The target is the regulator of nucleoside diphosphate kinase from Sphingomonadaceae.

Target sequence: MTKLTSAERPPIYMIDTEADALSELAISAENRLPQVSELLLEEISRAIIFDADSIPDDVVTMLAIVQFRDEATGASRSAQLVYPCDADISQDRISILTPVGSGLIGLQRGQSILWPDRDGRKRFLTVVSVMRPSPSSVDPVGENLVDSQEGAQRAQTRG

Starting binder: QSLIAYLFEILGRVRLPEETFEYARRFLEEAAARERGYSTRAENLAAILAQAADRLERAQESGAPPKKIERARGRFLRAFGNVERQVRREQAQ

Co-folded model of the target and the binder:
């Protein structure tokens, strides 16, 4: 039996406005992506909530560029964690509504999480580094929320 | 320990306009009358509501600017609506 560590499900941290936005997103995805919807809601439900200006710089937040290791392959990858409409595999932008994306949100540098892949097989994902898109900025969400509300037409999915 | 009892506890932690509070309380009373188990999804949504309640309560206690309190209240009410819809759906099967 493999020895389990306290890092299997480490505490995670989220910006309050991102927790709200991601909750709405996960709920709306219930019918199309039921597994990821459930996983993301579970992570949000257990997160420790911070204001944007008080969350540590090395926590994975939306739009962060994350270097992480997938222990199933032993490979390190770098990707930006984005909302679904901005996903682009060719630009290393991964959607929050993917197994990897939902597993990385809220982790702090050096933390690992035991996380399922698309086939349900669990392996560790380890955050190696976190780079936020604006090193000094703590409020990127406010202006994006206004633009998203106007452009999104209140994305509603019947739950 | 039941989901509905937990939701009553959460509702009691925050200050809401009287009509809004009474609507939420009546919903919970009706839901309690239909005892059943609830899904992990409903429990997760309730935990998210508890987080929103924590934020609202702290904003009210700390004397945060009115606009910040209104934002926190809006998030709380949105989270409550999500729980309400889920509970209604599960009660309908």
């Amino acid at each position: 039996m493999t020895k389990l560590t306290s890092a299997e499900r480490p505490p995670i941290y989220m910006i309050d406005t991102e927790a709200d936005a991601l909750s709405e997103l996960a709920i709306s995805a219930e019918n199309r992506l039921p597994q990821v919807s459930e996983l993301l809601l579970e992570e949000i439900s257990r997160a420790i909530i911070f204001d944007a200006d008080s969350i540590p710089d090395d926590v994975v937040t939306m739009l962060a560029i994350v270097q992480f290791r997938d222990e199933a392959t032993g490979a390190s990858r770098s990707a930006q964690l984005v909302y679904p409409c901005d996903a682009d595999i060719s630009q290393d932008r991964i959607s929050i509504l993917t197994p990897v994306g939902s597993g990385l949100i809220g982790l702090q540098r050096g933390q690992s999480i035991l996380w399922p892949d698309r086939d349900g097989r669990k392996r560790f994902l380890t955050v190696v580094s976190v780079m936020r898109p604006s090193p000094s900025s703590v409020d990127p969400v406010g202006e994006n929320l206004v633009d998203s509300q106007e452009g999104a037409q209140r994305a509603q999915t019947r739950g | 320990q039941s989901l509905i009892a937990y939701l009553f506890e959460i509702l009691g932690r925050v200050r809401l306009p009287e009509e809004t509070f009474e609507y939420a309380r009546r919903f919970l009373e009706e839901a309690a009358a239909r005892e059943r188990g609830y899904s992990t999804r409903a429990e997760n949504l309730a935990a998210i509501l508890a987080q929103a309640a924590d934020r609202l309560e702290r904003a009210q206690e700390s004397g945060a600017p009115p606009k910040k309190i209104e934002r926190a209240r809006g998030r709380f009410l949105r989270a409550f609506g999500n729980v309400e819809r889920q509970v209604r759906r599960e009660q309908a099967q």

All structures here are predictions, and whether a replacement strengthens, weakens or maintains binding is computed rather than measured.

What does T20→D + R75→Q do to the starting binder? Its T20, on helix 2, has no steady target contact, while R75, on helix 4, forms a salt bridge with target D16 and lies against target D20.

The pair is expected to enhance affinity, and this design becomes the current lead. Binder position 20 stays off the interface. Q75 still rests on target D20, binder R71 takes over the bridge to D16, and binder R41 gains one to target E38. The rearranged charge pairs may explain the gain, though neither replacement is isolated.

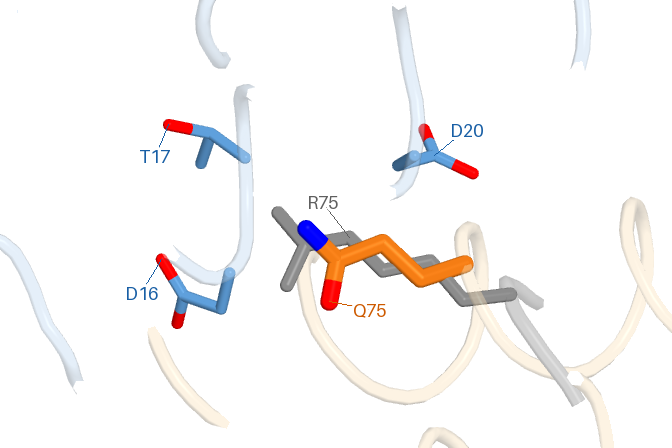
R75→Q near target D16, T17 and D20, with the old side chain gray, the new one orange and target residues blue. Only one of the repeated predictions is pictured each time, with dashes for its possible hydrogen bonds; only those that persist from model to model count as bonds in the text.

How does the current lead respond to R41→H + R71→K? R41, on helix 3, bridges to target E30 and E38, hydrogen-bonds to S37 and packs against L41. R71, on helix 4, pairs with target D16.

Predicted affinity is much lower. The binder shifts, and H41 keeps only the contact with target L41, whereas K71 preserves its salt bridge. Histidine, shorter and mostly uncharged, is probably a poor substitute between two glutamates.

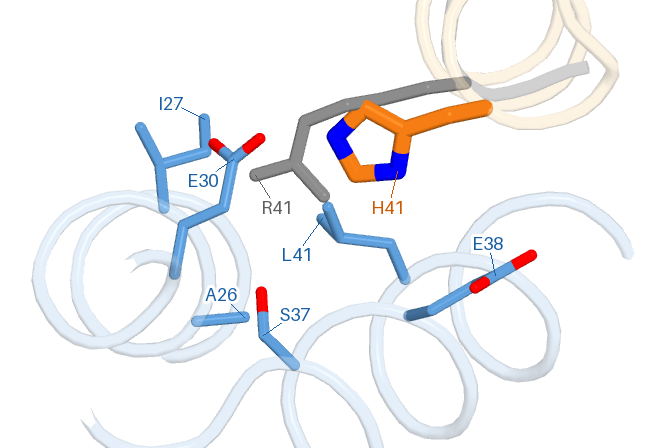
R41→H with target E30, S37, E38 and L41.

What follows from L45→N + R55→Y + E70→D + Q75→M? On helix 3, L45 contacts target I27 and L41, and R55 contacts D16 and I49. On helix 4, E70 has no steady partner and Q75 touches target D20.

This design is far less likely to bind, by the model, which cannot place it reliably. Putting polar asparagine on a hydrophobic patch and removing a positive charge beside D16 are both plausible causes.

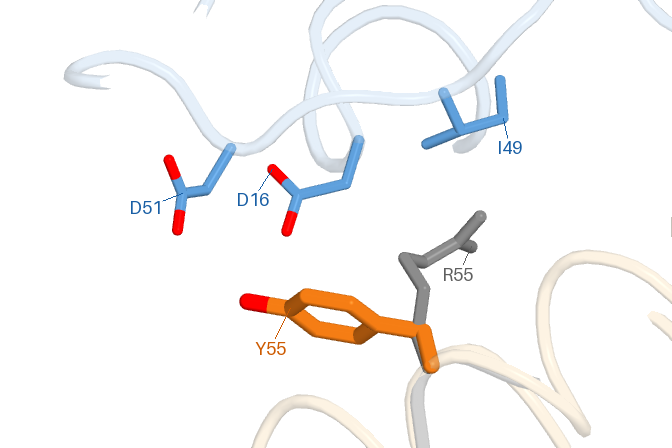
R55→Y overlaid on the earlier pose, with target D16, I49 and D51.

Where does N44→E + I48→M lead? Both sit on helix 3, where N44 hydrogen-bonds to target S45 and I48 nestles against target I44 and S45.

The replacements are expected to reduce affinity. The binder docks differently, with E44 lacking a steady partner and M48 meeting target E42 and R46. Glutamate may be repelled by this acidic stretch, and methionine may fit less snugly than branched isoleucine.

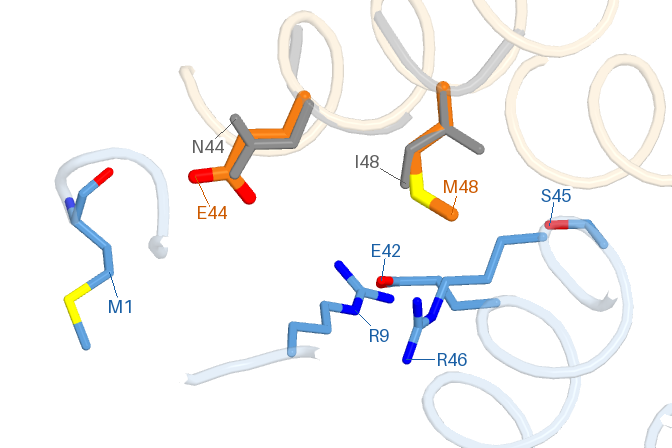
N44→E + I48→M near target E42, S45 and R46, with the old binder overlaid on the new pose.

What is the effect of T40→N + Q51→F, also on helix 3? T40 only grazes target E38. Q51 hydrogen-bonds to the backbone of target I44, S45 and A47 and leans on I49.

Predicted affinity falls sharply, and no dependable binding arrangement emerges. Phenylalanine cannot reproduce an amide's hydrogen bonds, so losing Q51 is the likelier cause.

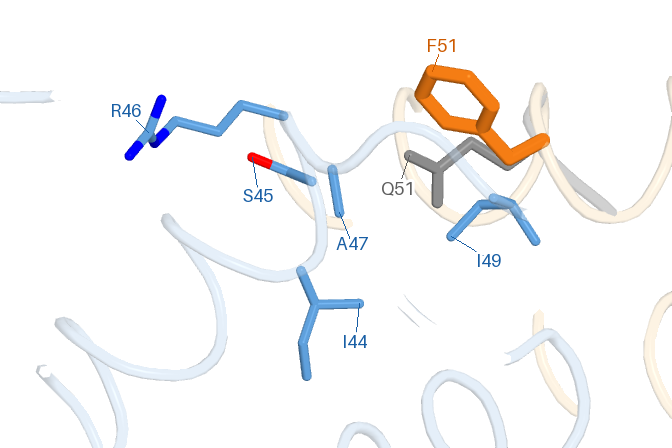
Q51→F overlaid on the earlier pose, with target I44, S45, A47 and I49.

How does N44→R + P65→D + R71→K + Q75→R compare? N44 bonds to target S45, R71 pairs with D16 and Q75 touches D20, while P65 sits in a loop without steady target contact.

Predicted affinity is essentially unchanged, so the current lead stays. R44 bridges to target E38 and E42, R75 to D16 and D20, and K71 to D16, while D65 finds no partner. The extra salt bridges bring no net benefit, perhaps because exposed charges already interact well with water.

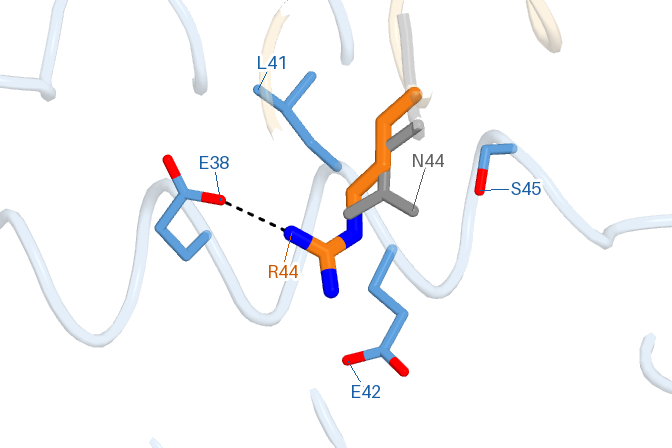
N44→R with target E38, L41, E42 and S45.

What happens with A47→E + I48→R? These helix 3 neighbors both rest against target S45, and I48 also contacts target I44.

The design is much less likely to bind, by the model, and has no trustworthy docked structure. Long, charged side chains probably fit badly where nonpolar ones lie close to the target helix.

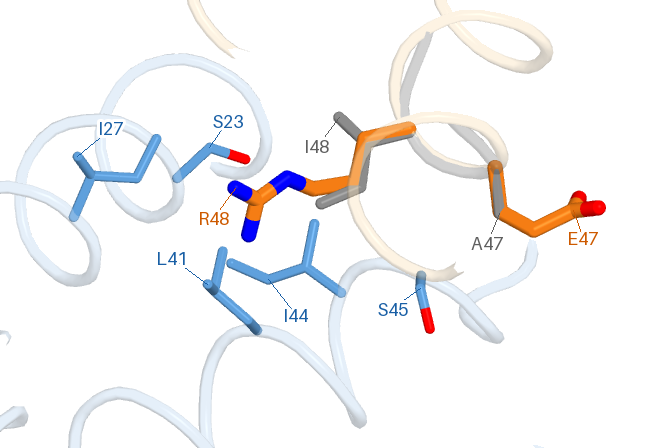
A47→E + I48→R overlaid on the earlier pose, with target L41, I44 and S45.

What about A47→L + R55→L, on the same helix? A47 touches target S45, and R55 lies along target D16 and I49.

A large reduction in affinity is expected. The binder adopts another pose, in which L47 just brushes target M1 and K3 and L55 has no steady contact. Leucine may crowd S45 at position 47, and at 55 it offers no charge to complement D16.

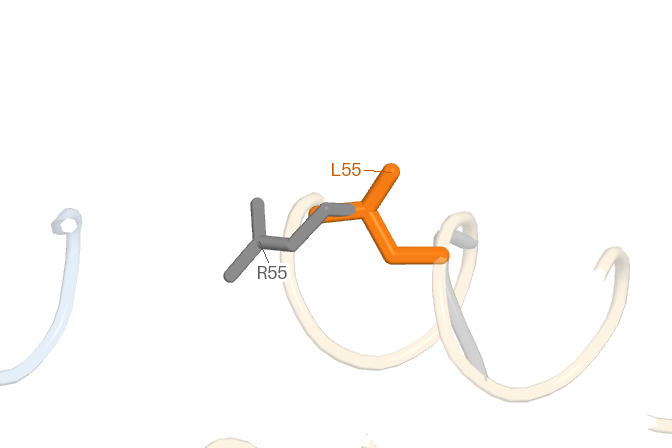
R55→L with the old binder overlaid on the new pose, where no target residue is near enough to draw.

How does R41→L + Q75→R + R78→L + N82→L fare? R41 engages target E30, S37, E38 and L41. Along helix 4, Q75 touches target D20, R78 forms a salt bridge with it, and N82 contacts I27.

Predicted affinity is far lower, and the binder's placement is uncertain. The leucines remove polar groups facing an acidic surface, probably leaving its carboxylates poorly compensated.

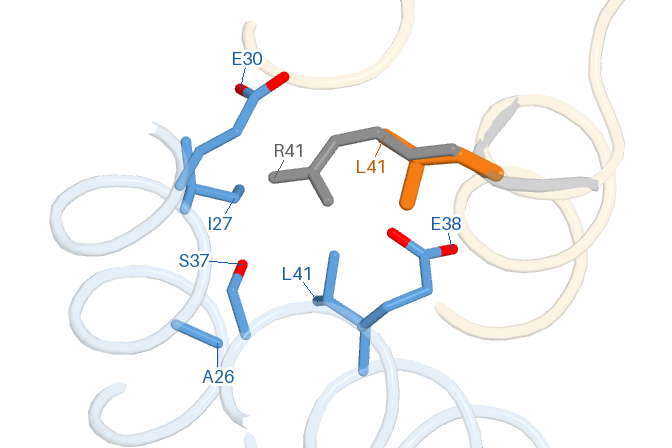
R41→L overlaid on the earlier pose, with target E30, S37, E38 and L41.

What comes of R41→K + L45→E? These helix 3 residues share target L41, with R41 also reaching E30, S37 and E38, and L45 reaching I27.

Binding is much less likely, by the model, which settles on no convincing pose. Lysine retains the charge but lacks arginine's broad hydrogen-bonding group, and glutamate puts a charge against hydrophobic side chains. Either could be responsible.

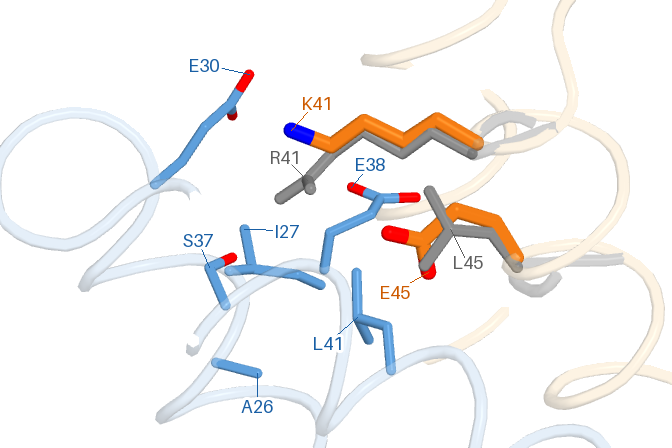
R41→K + L45→E overlaid on the earlier pose, with target I27, E30, S37, E38 and L41.

What does A33→E + N44→A + A47→G + A72→F do? A33 on helix 2 and A72 on helix 4 have no steady target contacts, while N44 and A47 both meet target S45.

The combination is expected to enhance affinity greatly, and it becomes the current lead. A44 packs against target L41, G47 scarcely touches S45, and E33 stays off the interface. F72 settles against target D16, which Q75 now contacts too. Smaller side chains may let helix 3 sit more comfortably while the ring extends the packing of helix 4, but their contributions cannot be separated.

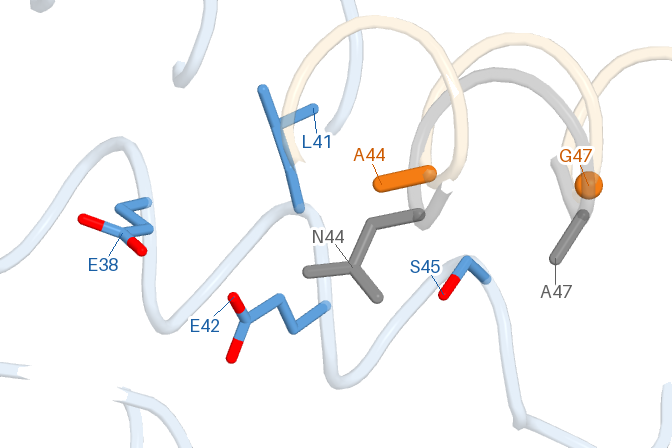
N44→A + A47→G with target E38, L41, E42 and S45.

How does this new lead respond to G74→R + R89→P on helix 4? G74 has no steady target contact, and R89 forms a salt bridge with target E30.

Predicted affinity drops steeply. Neither new residue holds a contact with the target. Proline removes the bridge and may also distort the end of the helix, making it the stronger suspect.

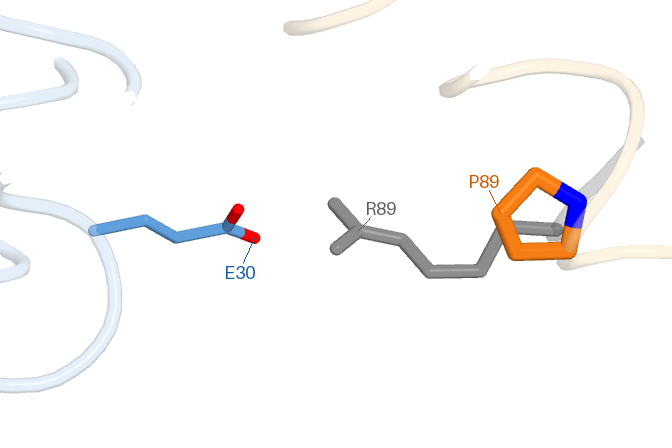
R89→P with target E30.

What results from A44→L + Q75→K? A44 touches target L41, while Q75 hydrogen-bonds to target D16 and packs against D16 and D20.

The design is less likely to bind, by the model. L44 reaches target E42 as well as L41, and K75 and binder R55 both bridge to D20. However, R55 leaves target I49, and the bridges from binder K68 to D51 and R71 to D16 disappear. The disturbed network probably costs more than the new contacts return.

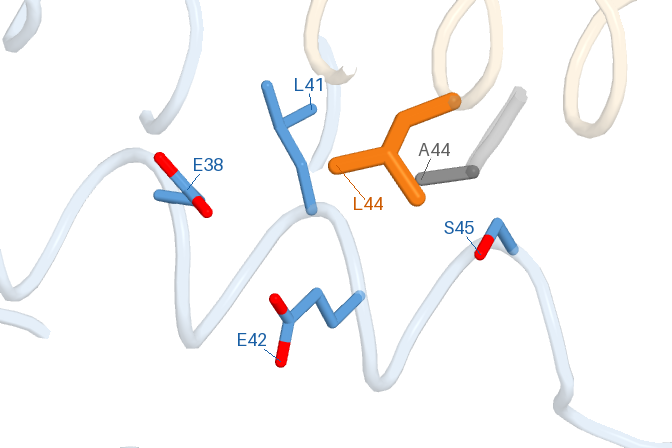
A44→L with target E38, L41, E42 and S45.

How does R41→I + R71→K + F72→L + Q75→R turn out? In the current lead, R41 bridges to target E30, bonds to S37 and touches L41. R71 bridges to target D16 and D51, F72 rests on D16, and Q75 contacts D16 and D20.

These replacements are expected to reduce affinity severely. I41 touches target E30, E38 and L41 without polar bonds, and K71 and L72 lose their partners. R75 bridges to D20 and binder Q86 bonds to E30, but binder K68 releases D51 and N82 releases E24. Losses on both helices likely add up.

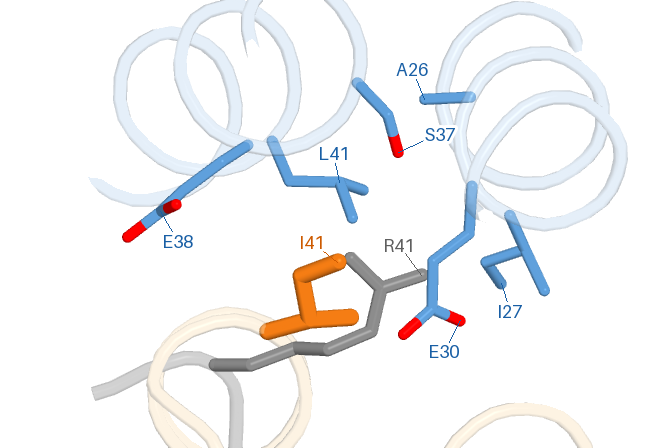
R41→I with target E30, S37, E38 and L41.

What is the outcome of F72→A + Q75→R? Both existing residues pack against target D16, and Q75 also hydrogen-bonds to it and touches D20.

Predicted affinity is lower. A72 makes no steady contact, and although R75 bridges to target D20 and binder R55 to D16, binder R71 loses its bridges to D16 and D51. This suggests that F72 and Q75, jointly or singly, help organize the contacts around D16.

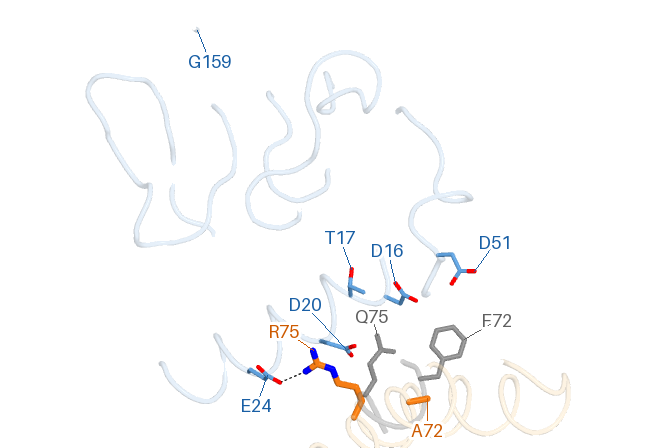
F72→A + Q75→R with target D16, D20 and D51.

The best design overall carries T20→D + A33→E + N44→A + A47→G + A72→F + R75→Q. Its interface is modelled with confidence, and its predicted affinity is far higher than the starting binder's.

Final binder: QSLIAYLFEILGRVRLPEEDFEYARRFLEEAAERERGYSTRAEALAGILAQAADRLERAQESGAPPKKIERFRGQFLRAFGNVERQVRREQAQ

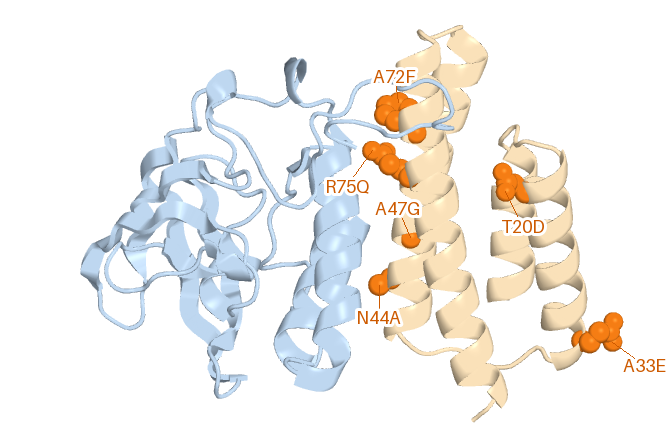
The final complex, with the target pale blue, the binder pale orange and side chains differing from the start as orange spheres.

The predictions favor a binder whose helices 3 and 4 offer a nonpolar center bordered by well-placed polar and positive groups, though every inference comes from combined replacements. On helix 3, they favor hydrophobic L45 and I48 against target I27, L41 and I44, and the Q51 amide against the target backbone. Arginine is preferred at binder position 41, facing target E30 and S37, and at 55, beside D16 and I49. Small residues suit binder positions 44 and 47, although arginine appears tolerable at 44.

On helix 4, the model favors F72 with neutral Q75 at target D16, flanked by K68 and R71 pairing with target D51 and D16. Further along, binder R78 meets target D20, N82 meets E24, and R89 meets E30.

The predictions argue against charged or polar replacements at binder positions 45 and 48, bulk at 47, loss of R41 or Q51, and proline in helix 4. Nor do they reward simply adding positive charge against this acidic target, since new salt bridges can displace existing ones.